A shallow patch of helix and loop poses a chemical problem for any binder: greasy side chains must be shielded from water, while the polar groups among them need partners or continued access to solvent. The site studied here, on cytochrome c from Burkholderia territorii, was such a mixture, and the binder was a 65-residue miniprotein. All structures and outcomes described below were predicted by a model, and none was measured.

The target sequence was: MRASATRLLHRALMAAAASCAIGVPAHADGVTDTTLARQHWVLNCMGCHTATGDGIPGKVPPLANSLGYFTHLPAGREYVMRVPGASNSALSDQDLADVLNWVLTTMNRDALPHDFKPYTADEIAAHRRPAFSDVATVRARLVRELHERGIDGVSERY

The starting binder was: DKELQKLIKKYQPKNTKLYLIKSPYGMYFALQNKDGEFEIKEVKKEDRKDKKKVYKTLKEFVEKQ

The predicted pose of the binder on its target:
């Protein structure tokens, strides 16, 4: 069980792979500071999306049990970063990644794809802007695409 | 509302942060304790434009903490 050279080479490859994985994502859920992420939610999101994240029918889309479905589509991942409330917020790219990951992993566990990859500050920086000028039309198109793929957990109308 | 902000500073419990969150769609008081946990109180829609009821909501919320 203890051939030194073979074990070292095998373990070095496994360690290098693990180090690369750990180095890219800071945490499994992508939230580097849970207390700060919740603070960002309260201060930047809750006022419009409500304390439960359920939104306001006809006015403000739900985030809870809703937003996570969009991450099944590449265009949906982009939509999440480019909604005006996210794109135009004063949050840094890292803080935006943290609060989006927090919303997705705490309010959208059943909606997320198995292989959901948390947002990173670099992805946010690259894609966050410009905000969509007609976000409701973008959302409706994405919901239709989700329905075509058999994902029925969101509605065009909210 | 400068008067409401003065009241928030006056009623803020020690070792906490008390916030007013106001948007076109809602008004909330949020209290963050020293451990970073939040308690949230929504101001009822019918009360939002009545300063006396907003202040009462703040006082009752803080007194329960």
């Amino acid at each position: 069980m203890r051939a030194s050279a073979t074990r070292l080479l095998h373990r070095a490859l496994m360690a290098a792979a693990a180090s690369c994985a750990i180095g890219v994502p800071a945490h499994a859920d992508g939230v580097t500071d849970t207390t700060l992420a919740r603070q960002h939610w309260v201060l930047n999101c809750m006022g419009c999306h409500t304390a439960t994240g359920d939104g306001i029918p006809g006015k403000v889309p739900p985030l809870a049990n809703s937003l996570g479905y969009f991450t099944h589509l590449p265009a949906g991942r982009e939509y999440v970063m480019r909604v005006p409330g996210a794109s135009n917020s004063a949050l840094s790219d890292q803080d935006l990644a943290d609060v989006l990951n927090w919303v997705l992993t705490t309010m959208n566990r059943d909606a997320l794809p198995h292989d959901f990859k948390p947002y990173t500050a670099d992805e946010i920086a690259a894609h966050r802007r410009p905000a969509f000028s007609d976000v409701a039309t973008v959302r409706a198109r994405l919901v239709r695409e989700l329905h075509e793929r058999g994902i029925d957990g969101v509605s065009e109308r909210y | 509302d400068k008067e409401l902000q003065k009241l928030i500073k006056k009623y803020q419990p020690k070792n906490t942060k008390l916030y007013l969150i106001k948007s076109p769609y809602g008004m909330y008081f949020a209290l963050q304790n020293k451990d970073g946990e939040f308690e949230i109180k929504e101001v009822k829609k019918e009360d939002r434009k009545d300063k006396k009821k907003v202040y009462k909501t703040l006082k009752e919320f803080v007194e329960k903490q």

The binder laid three strands and a loop against the target. Its first and second strands met the helical stretch around Val42, Leu43, Met46 and Gly47, its third reached Arg38 and Gln39, and its loop lay by Cys48, Ile56, Lys59 and Val60. Each step made a pair of substitutions in the best design so far, called the template, and was judged against it. Substituted residues always belong to the binder, and the residues they touch belong to the target.

The first step combined Ile21Arg with Tyr25His. Ile21, on the first strand, had rested against Val42, Leu43 and Met46, while Tyr25, in the loop, had covered Cys48, Ile56, Lys59 and Val60. The variant ranked far lower. No reliable binding arrangement emerged, so its contacts could not be read. A charge among nonpolar side chains and a smaller, more polar ring in the loop were both plausible liabilities.

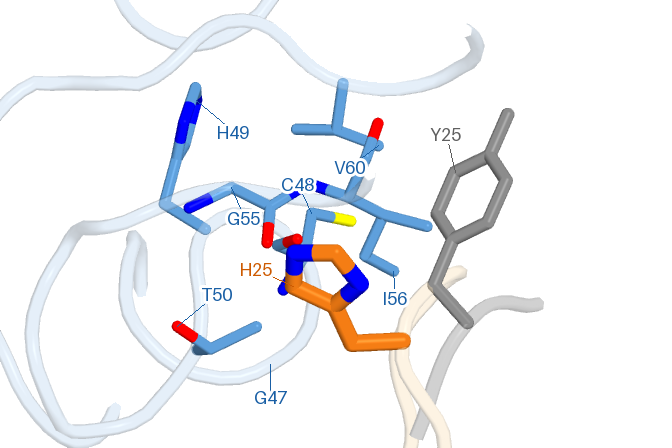
Tyr25His near target Cys48, Ile56 and Val60, with the variant overlaid on the template's pose; in the close-ups the old side chain is gray, the new one orange and the target blue. Only one of the repeated predictions is pictured each time, with dashes for its possible hydrogen bonds; a bond that most other predictions lack is treated as absent in the text.

Ser23Arg and Ala30Leu came next. Ser23, on the first strand, had sat against Gly47 and hydrogen-bonded to its backbone, and Ala30, on the second, had only grazed Val42. The pair was predicted to weaken binding severely, and the model could not place the binder with assurance. Glycine allows a close approach to the backbone, which may have left no room for arginine.

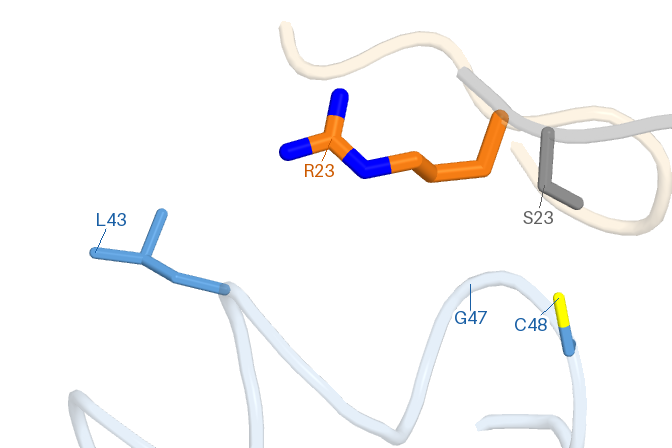
Ser23Arg with target Leu43, Gly47 and Cys48.

The third step again made Ala30Leu, at the edge of Val42, now with Tyr25Ala at the loop's contact with Cys48, Ile56, Lys59 and Val60. The modelled interface deteriorated sharply, leaving no dependable pose. Alanine could hardly cover the surface that tyrosine had, though crowding by the leucine, common to this step and the previous one, was also possible.

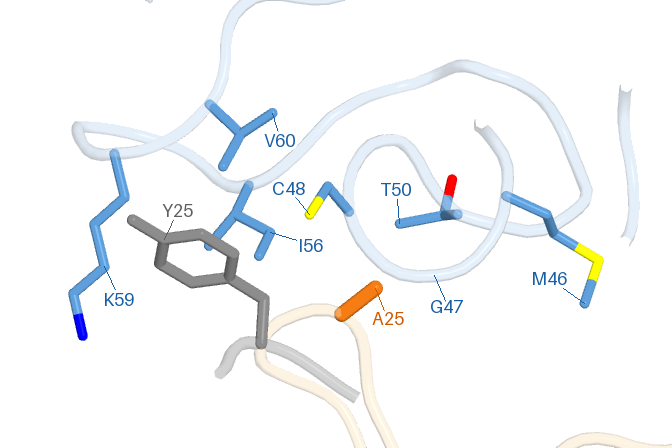
Tyr25Ala with target Cys48, Ile56, Lys59 and Val60.

Gln5Ile altered a helical position with no persistent target contact. It was paired with Tyr19Ser on the first strand, where the tyrosine had leaned on Leu43 and hydrogen-bonded to Gln39. This design was expected to be a much weaker binder. Neither new residue engaged the target consistently, and the binder's Gln32 also lost its hydrogen bond to Gln39. Serine was probably too short to reach the helix, although an indirect effect of Ile5 could not be excluded.

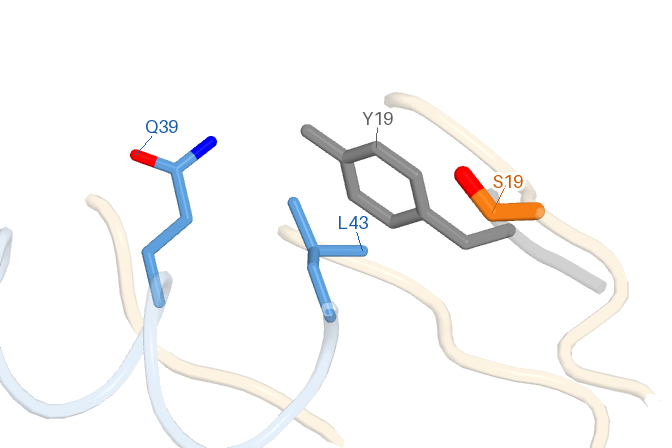
Tyr19Ser with target Gln39 and Leu43.

The fifth step made Phe38Val and Ile40Lys, both on the third strand. Phe38 had lain across Arg38, Gln39 and Val42, and Ile40 had touched Val42 and Met46. The variant fell far below the template in rank, and its placement was uncertain. Lysine may have brought a charge too close to a nonpolar surface, while valine offered much less bulk than the ring it replaced.

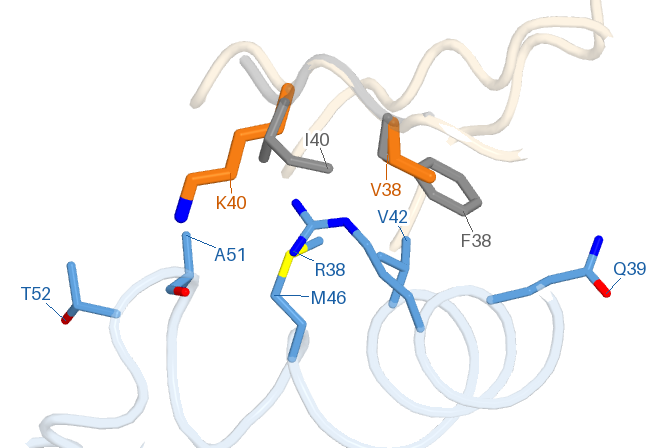
Phe38Val and Ile40Lys with target Arg38, Gln39, Val42 and Met46, the variant overlaid on the template's pose.

Ile21Phe and Phe38Leu then changed the residues facing Val42, Leu43 and Met46 in the one case and Arg38, Gln39 and Val42 in the other. The combination was predicted to impair binding greatly, and it yielded no trustworthy complex. Both positions had stayed hydrophobic, which suggested that shape mattered as well as greasiness.

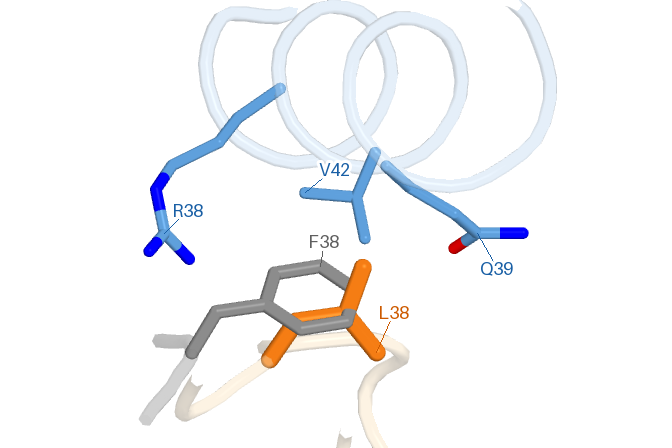
Phe38Leu with target Arg38, Gln39 and Val42.

The same positions, flanking target Val42, next received Ile21Tyr and Phe38Asp. Again the design ranked far lower and lacked a settled orientation. Tyrosine may have been too large for the isoleucine's place. Aspartate might in principle have paired with Arg38, but it gave up the nonpolar surface that had covered Val42.

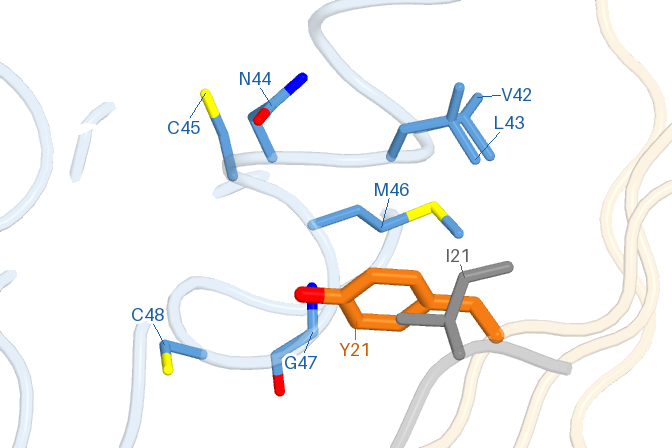
Ile21Tyr with target Val42, Leu43 and Met46.

In the eighth step, Tyr25Gln replaced the ring spanning Cys48, Ile56, Lys59 and Val60, and Phe38Leu replaced the one over Arg38, Gln39 and Val42. The modelled interface deteriorated markedly. Gln25 kept Cys48, Ile56 and Val60 but lost Lys59, and the binder's Ser23 no longer nestled against Gly47. Leu38 still touched Gln39 and Val42, and its backbone hydrogen-bonded to Arg38. Much of the contact pattern thus survived, but a flexible amide was probably a poor stand-in for a broad aromatic face.

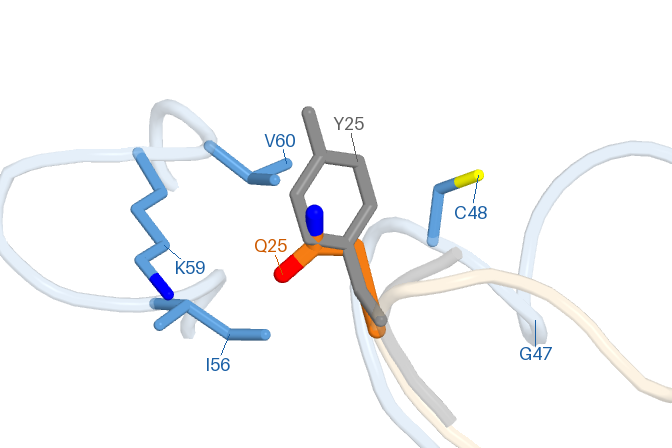
Tyr25Gln with target Cys48, Ile56, Lys59 and Val60.

Tyr19His and Tyr25Asn changed the tyrosine that met Gln39 and Leu43 together with the tyrosine that covered the patch around Ile56. A far weaker binder was predicted. His19 retained Leu43 without the hydrogen bond to Gln39, and Asn25 reached only Ile56. Both shorter side chains appeared to leave target surface uncovered.

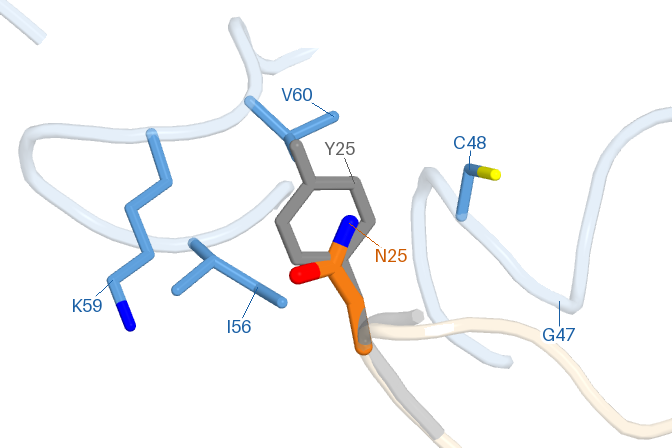
Tyr25Asn with target Cys48, Ile56, Lys59 and Val60.

The tenth step joined Ser23Thr, at the hydrogen bond to the Gly47 backbone, with Phe38Ile, at the contact with Arg38, Gln39 and Val42. The modelled interface improved, and this design became the template, carrying both substitutions forward. Thr23 preserved the hydrogen bond and the contact with Gly47 while adding Cys48, presumably through its extra methyl group. Ile38 lay against Arg38 and Val42 and formed a backbone hydrogen bond to Arg38, a bond also seen with Leu38 and therefore no sufficient explanation. Both new residues were beta-branched, which generally suits a strand, but their contributions could not be separated.

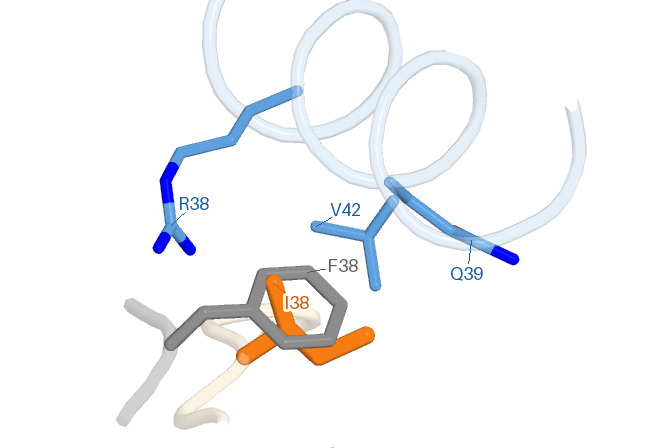
Phe38Ile with target Arg38, Gln39 and Val42.

In the new template, Ile21 touched Val42 alone, and Tyr25 kept its contacts with Cys48, Ile56, Lys59 and Val60. Ile21Pro with Tyr25Gln ranked far lower, and no credible docking was found. Proline lacks the backbone NH used in strand pairing and may have distorted the sheet, compounding the loss of the loop's ring.

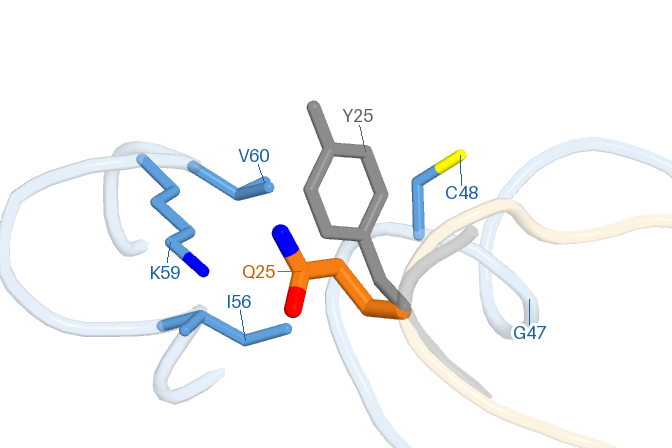
Tyr25Gln with target Cys48, Ile56, Lys59 and Val60, the variant overlaid on the template's pose.

Ile21Leu and Tyr25His revisited those contacts, with Val42 and with the Ile56 patch respectively. They were predicted to weaken binding greatly, and the pose was again unresolved. Leucine differs from isoleucine only in its branching, but the result did not prove that this mattered, since histidine at position 25 could have accounted for the loss by itself.

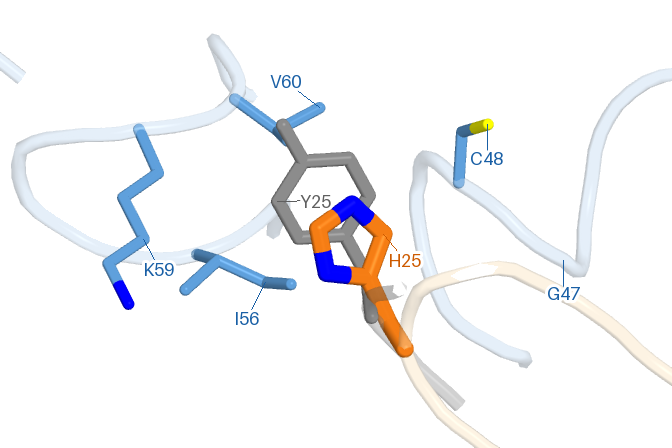
Tyr25His with target Cys48, Ile56, Lys59 and Val60.

The thirteenth step placed Ile21Phe beside Val42 and, with Thr23Ser, restored the original residue where threonine had engaged Gly47 and Cys48. The variant was expected to be a much weaker binder and had no well-defined position on the target. Because serine had supported an interface in the starting design, suspicion fell mainly on the bulk of Phe21.

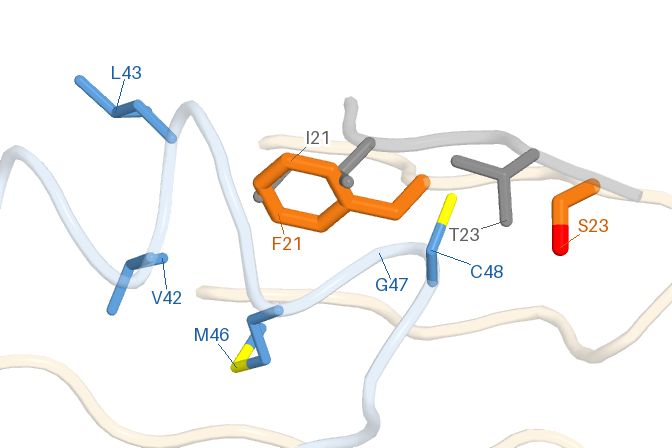
Ile21Phe and Thr23Ser with target Val42, Leu43, Met46, Gly47 and Cys48.

Tyr28Ser removed a second-strand ring that had lain over Met46 and Gly47, and Gly36Asn added a side chain where the third strand brushed Thr35. The modelled interface deteriorated badly. Ser28 made no lasting contact, while Asn36 remained as marginal as the glycine. Uncovering Met46 and Gly47 seemed the likelier cause, although replacing a glycine can also strain a backbone.

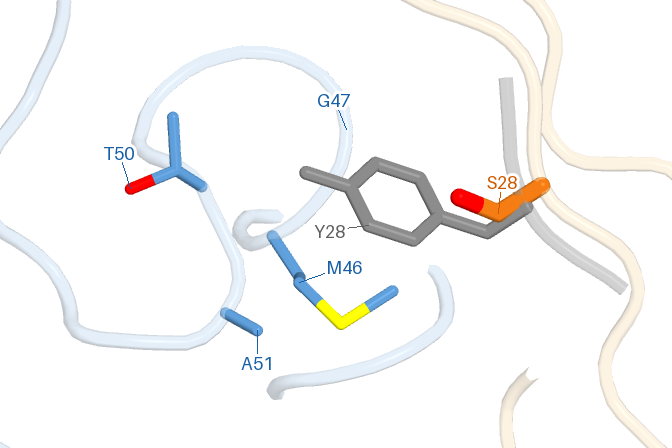
Tyr28Ser with target Met46 and Gly47.

Ile21Val and Ile40Val each trimmed a carbon from an isoleucine, the former touching Val42 and the latter Val42 and Met46. The design ranked far below the template. Val21 now touched Leu43 instead, Val40 kept both partners, and the binder's Tyr28 even gained hydrogen bonds to the backbones of Val42 and Gly47. These contacts did not explain so large a drop, though looser packing was one possibility.

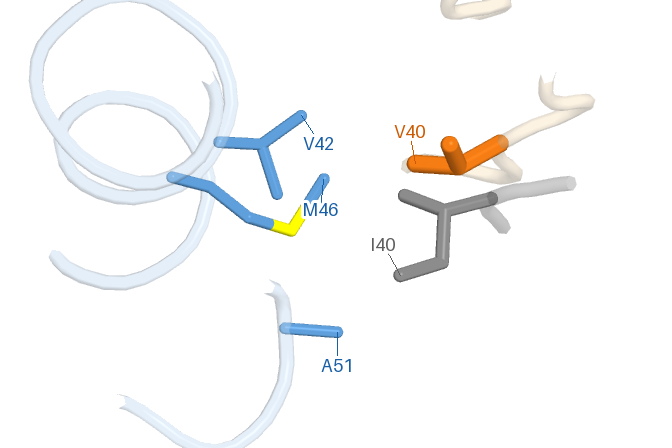
Ile40Val with target Val42, Met46 and Ala51.

The sixteenth step paired Tyr25Thr, at the loop contact from Cys48 to Val60, with Ala30Arg, where alanine had skimmed Val42. These substitutions were predicted to impair binding severely, and no convincing complex formed. Threonine probably covered too little of the patch, and a long, charged arginine may have fitted poorly beside the valine.

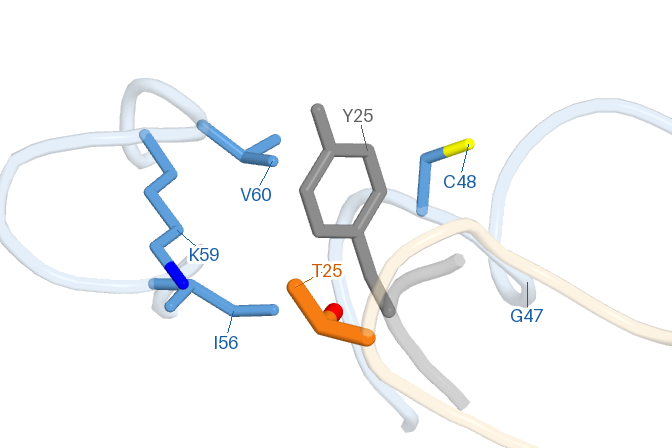
Tyr25Thr with target Cys48, Ile56, Lys59 and Val60, the variant overlaid on the template's pose.

Ile21Val, at the contact with Val42, was then combined with Tyr28Leu, at the contact with Met46 and Gly47. A much lower rank followed, with the binder's placement in doubt. Leucine, like serine before it, lacked a flat face to lay over the glycine, but Val21 had also appeared in a poor variant and could have shared the blame.

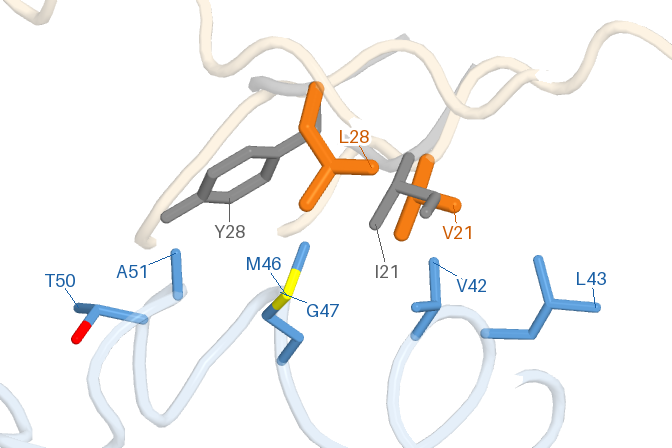
Tyr28Leu and Ile21Val with target Val42, Leu43, Met46 and Gly47.

The eighteenth step made Gln32His, where the second strand hydrogen-bonded to Gln39, and Ile40Tyr, where the third met Val42 and Met46. The pair was predicted to strengthen binding, and both substitutions entered the template. His32 maintained the hydrogen bond. Tyr40 kept both nonpolar partners and extended to Ala51, while the binder's unchanged Glu37 gained a contact and a hydrogen bond with Thr35. Wider coverage by tyrosine was a reasonable explanation, consistent with the poorer showing of the smaller valine and the charged lysine, but the histidine may also have contributed.

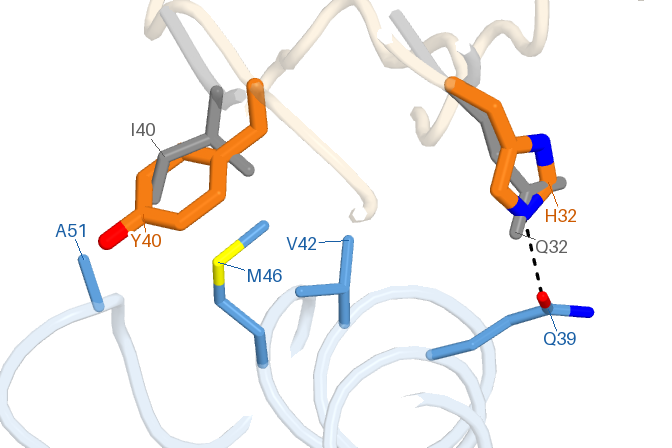
Ile40Tyr and Gln32His with target Gln39, Val42, Met46 and Ala51.

This design was the best of the series. It carried Ser23Thr, Gln32His, Phe38Ile and Ile40Tyr, ranked higher than the starting binder, and had a confidently predicted interface.

Its sequence was: DKELQKLIKKYQPKNTKLYLIKTPYGMYFALHNKDGEIEYKEVKKEDRKDKKKVYKTLKEFVEKQ

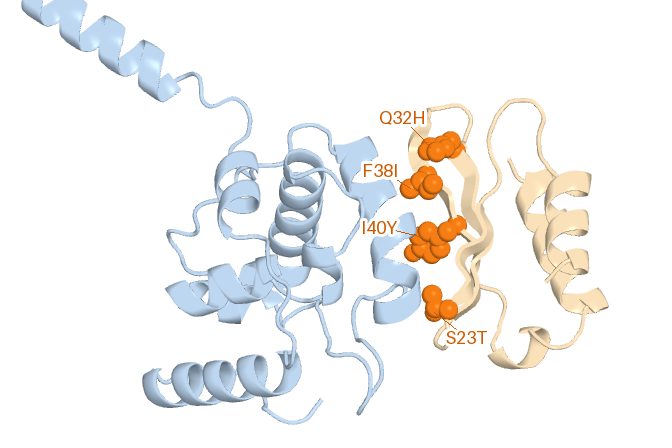
The whole final complex, with the target in pale blue, the binder in pale orange and the side chains that differ from the start as orange spheres.

Because substitutions always came in pairs, the preferences of individual positions remained inferences. The predictions favored broad aromatic cover from the binder: Tyr25 over Cys48, Ile56, Lys59 and Val60, Tyr28 over Met46 and Gly47, Tyr19 against Leu43, and Tyr40 across Val42, Met46 and Ala51. Beside Val42 they favored isoleucine at positions 21 and 38, and no variant that altered Ile21 held its rank. The favored polar contacts were a small hydroxyl side chain at position 23 for the Gly47 backbone, with threonine also reaching Cys48, and hydrogen-bonding partners for Gln39 and Thr35, supplied by His32 and Glu37. The predictions argued against shrinking the tyrosines, enlarging Ala30, putting a ring at position 21, or introducing charge at positions 21, 23, 38 and 40, where the strands lay close against the target's helix.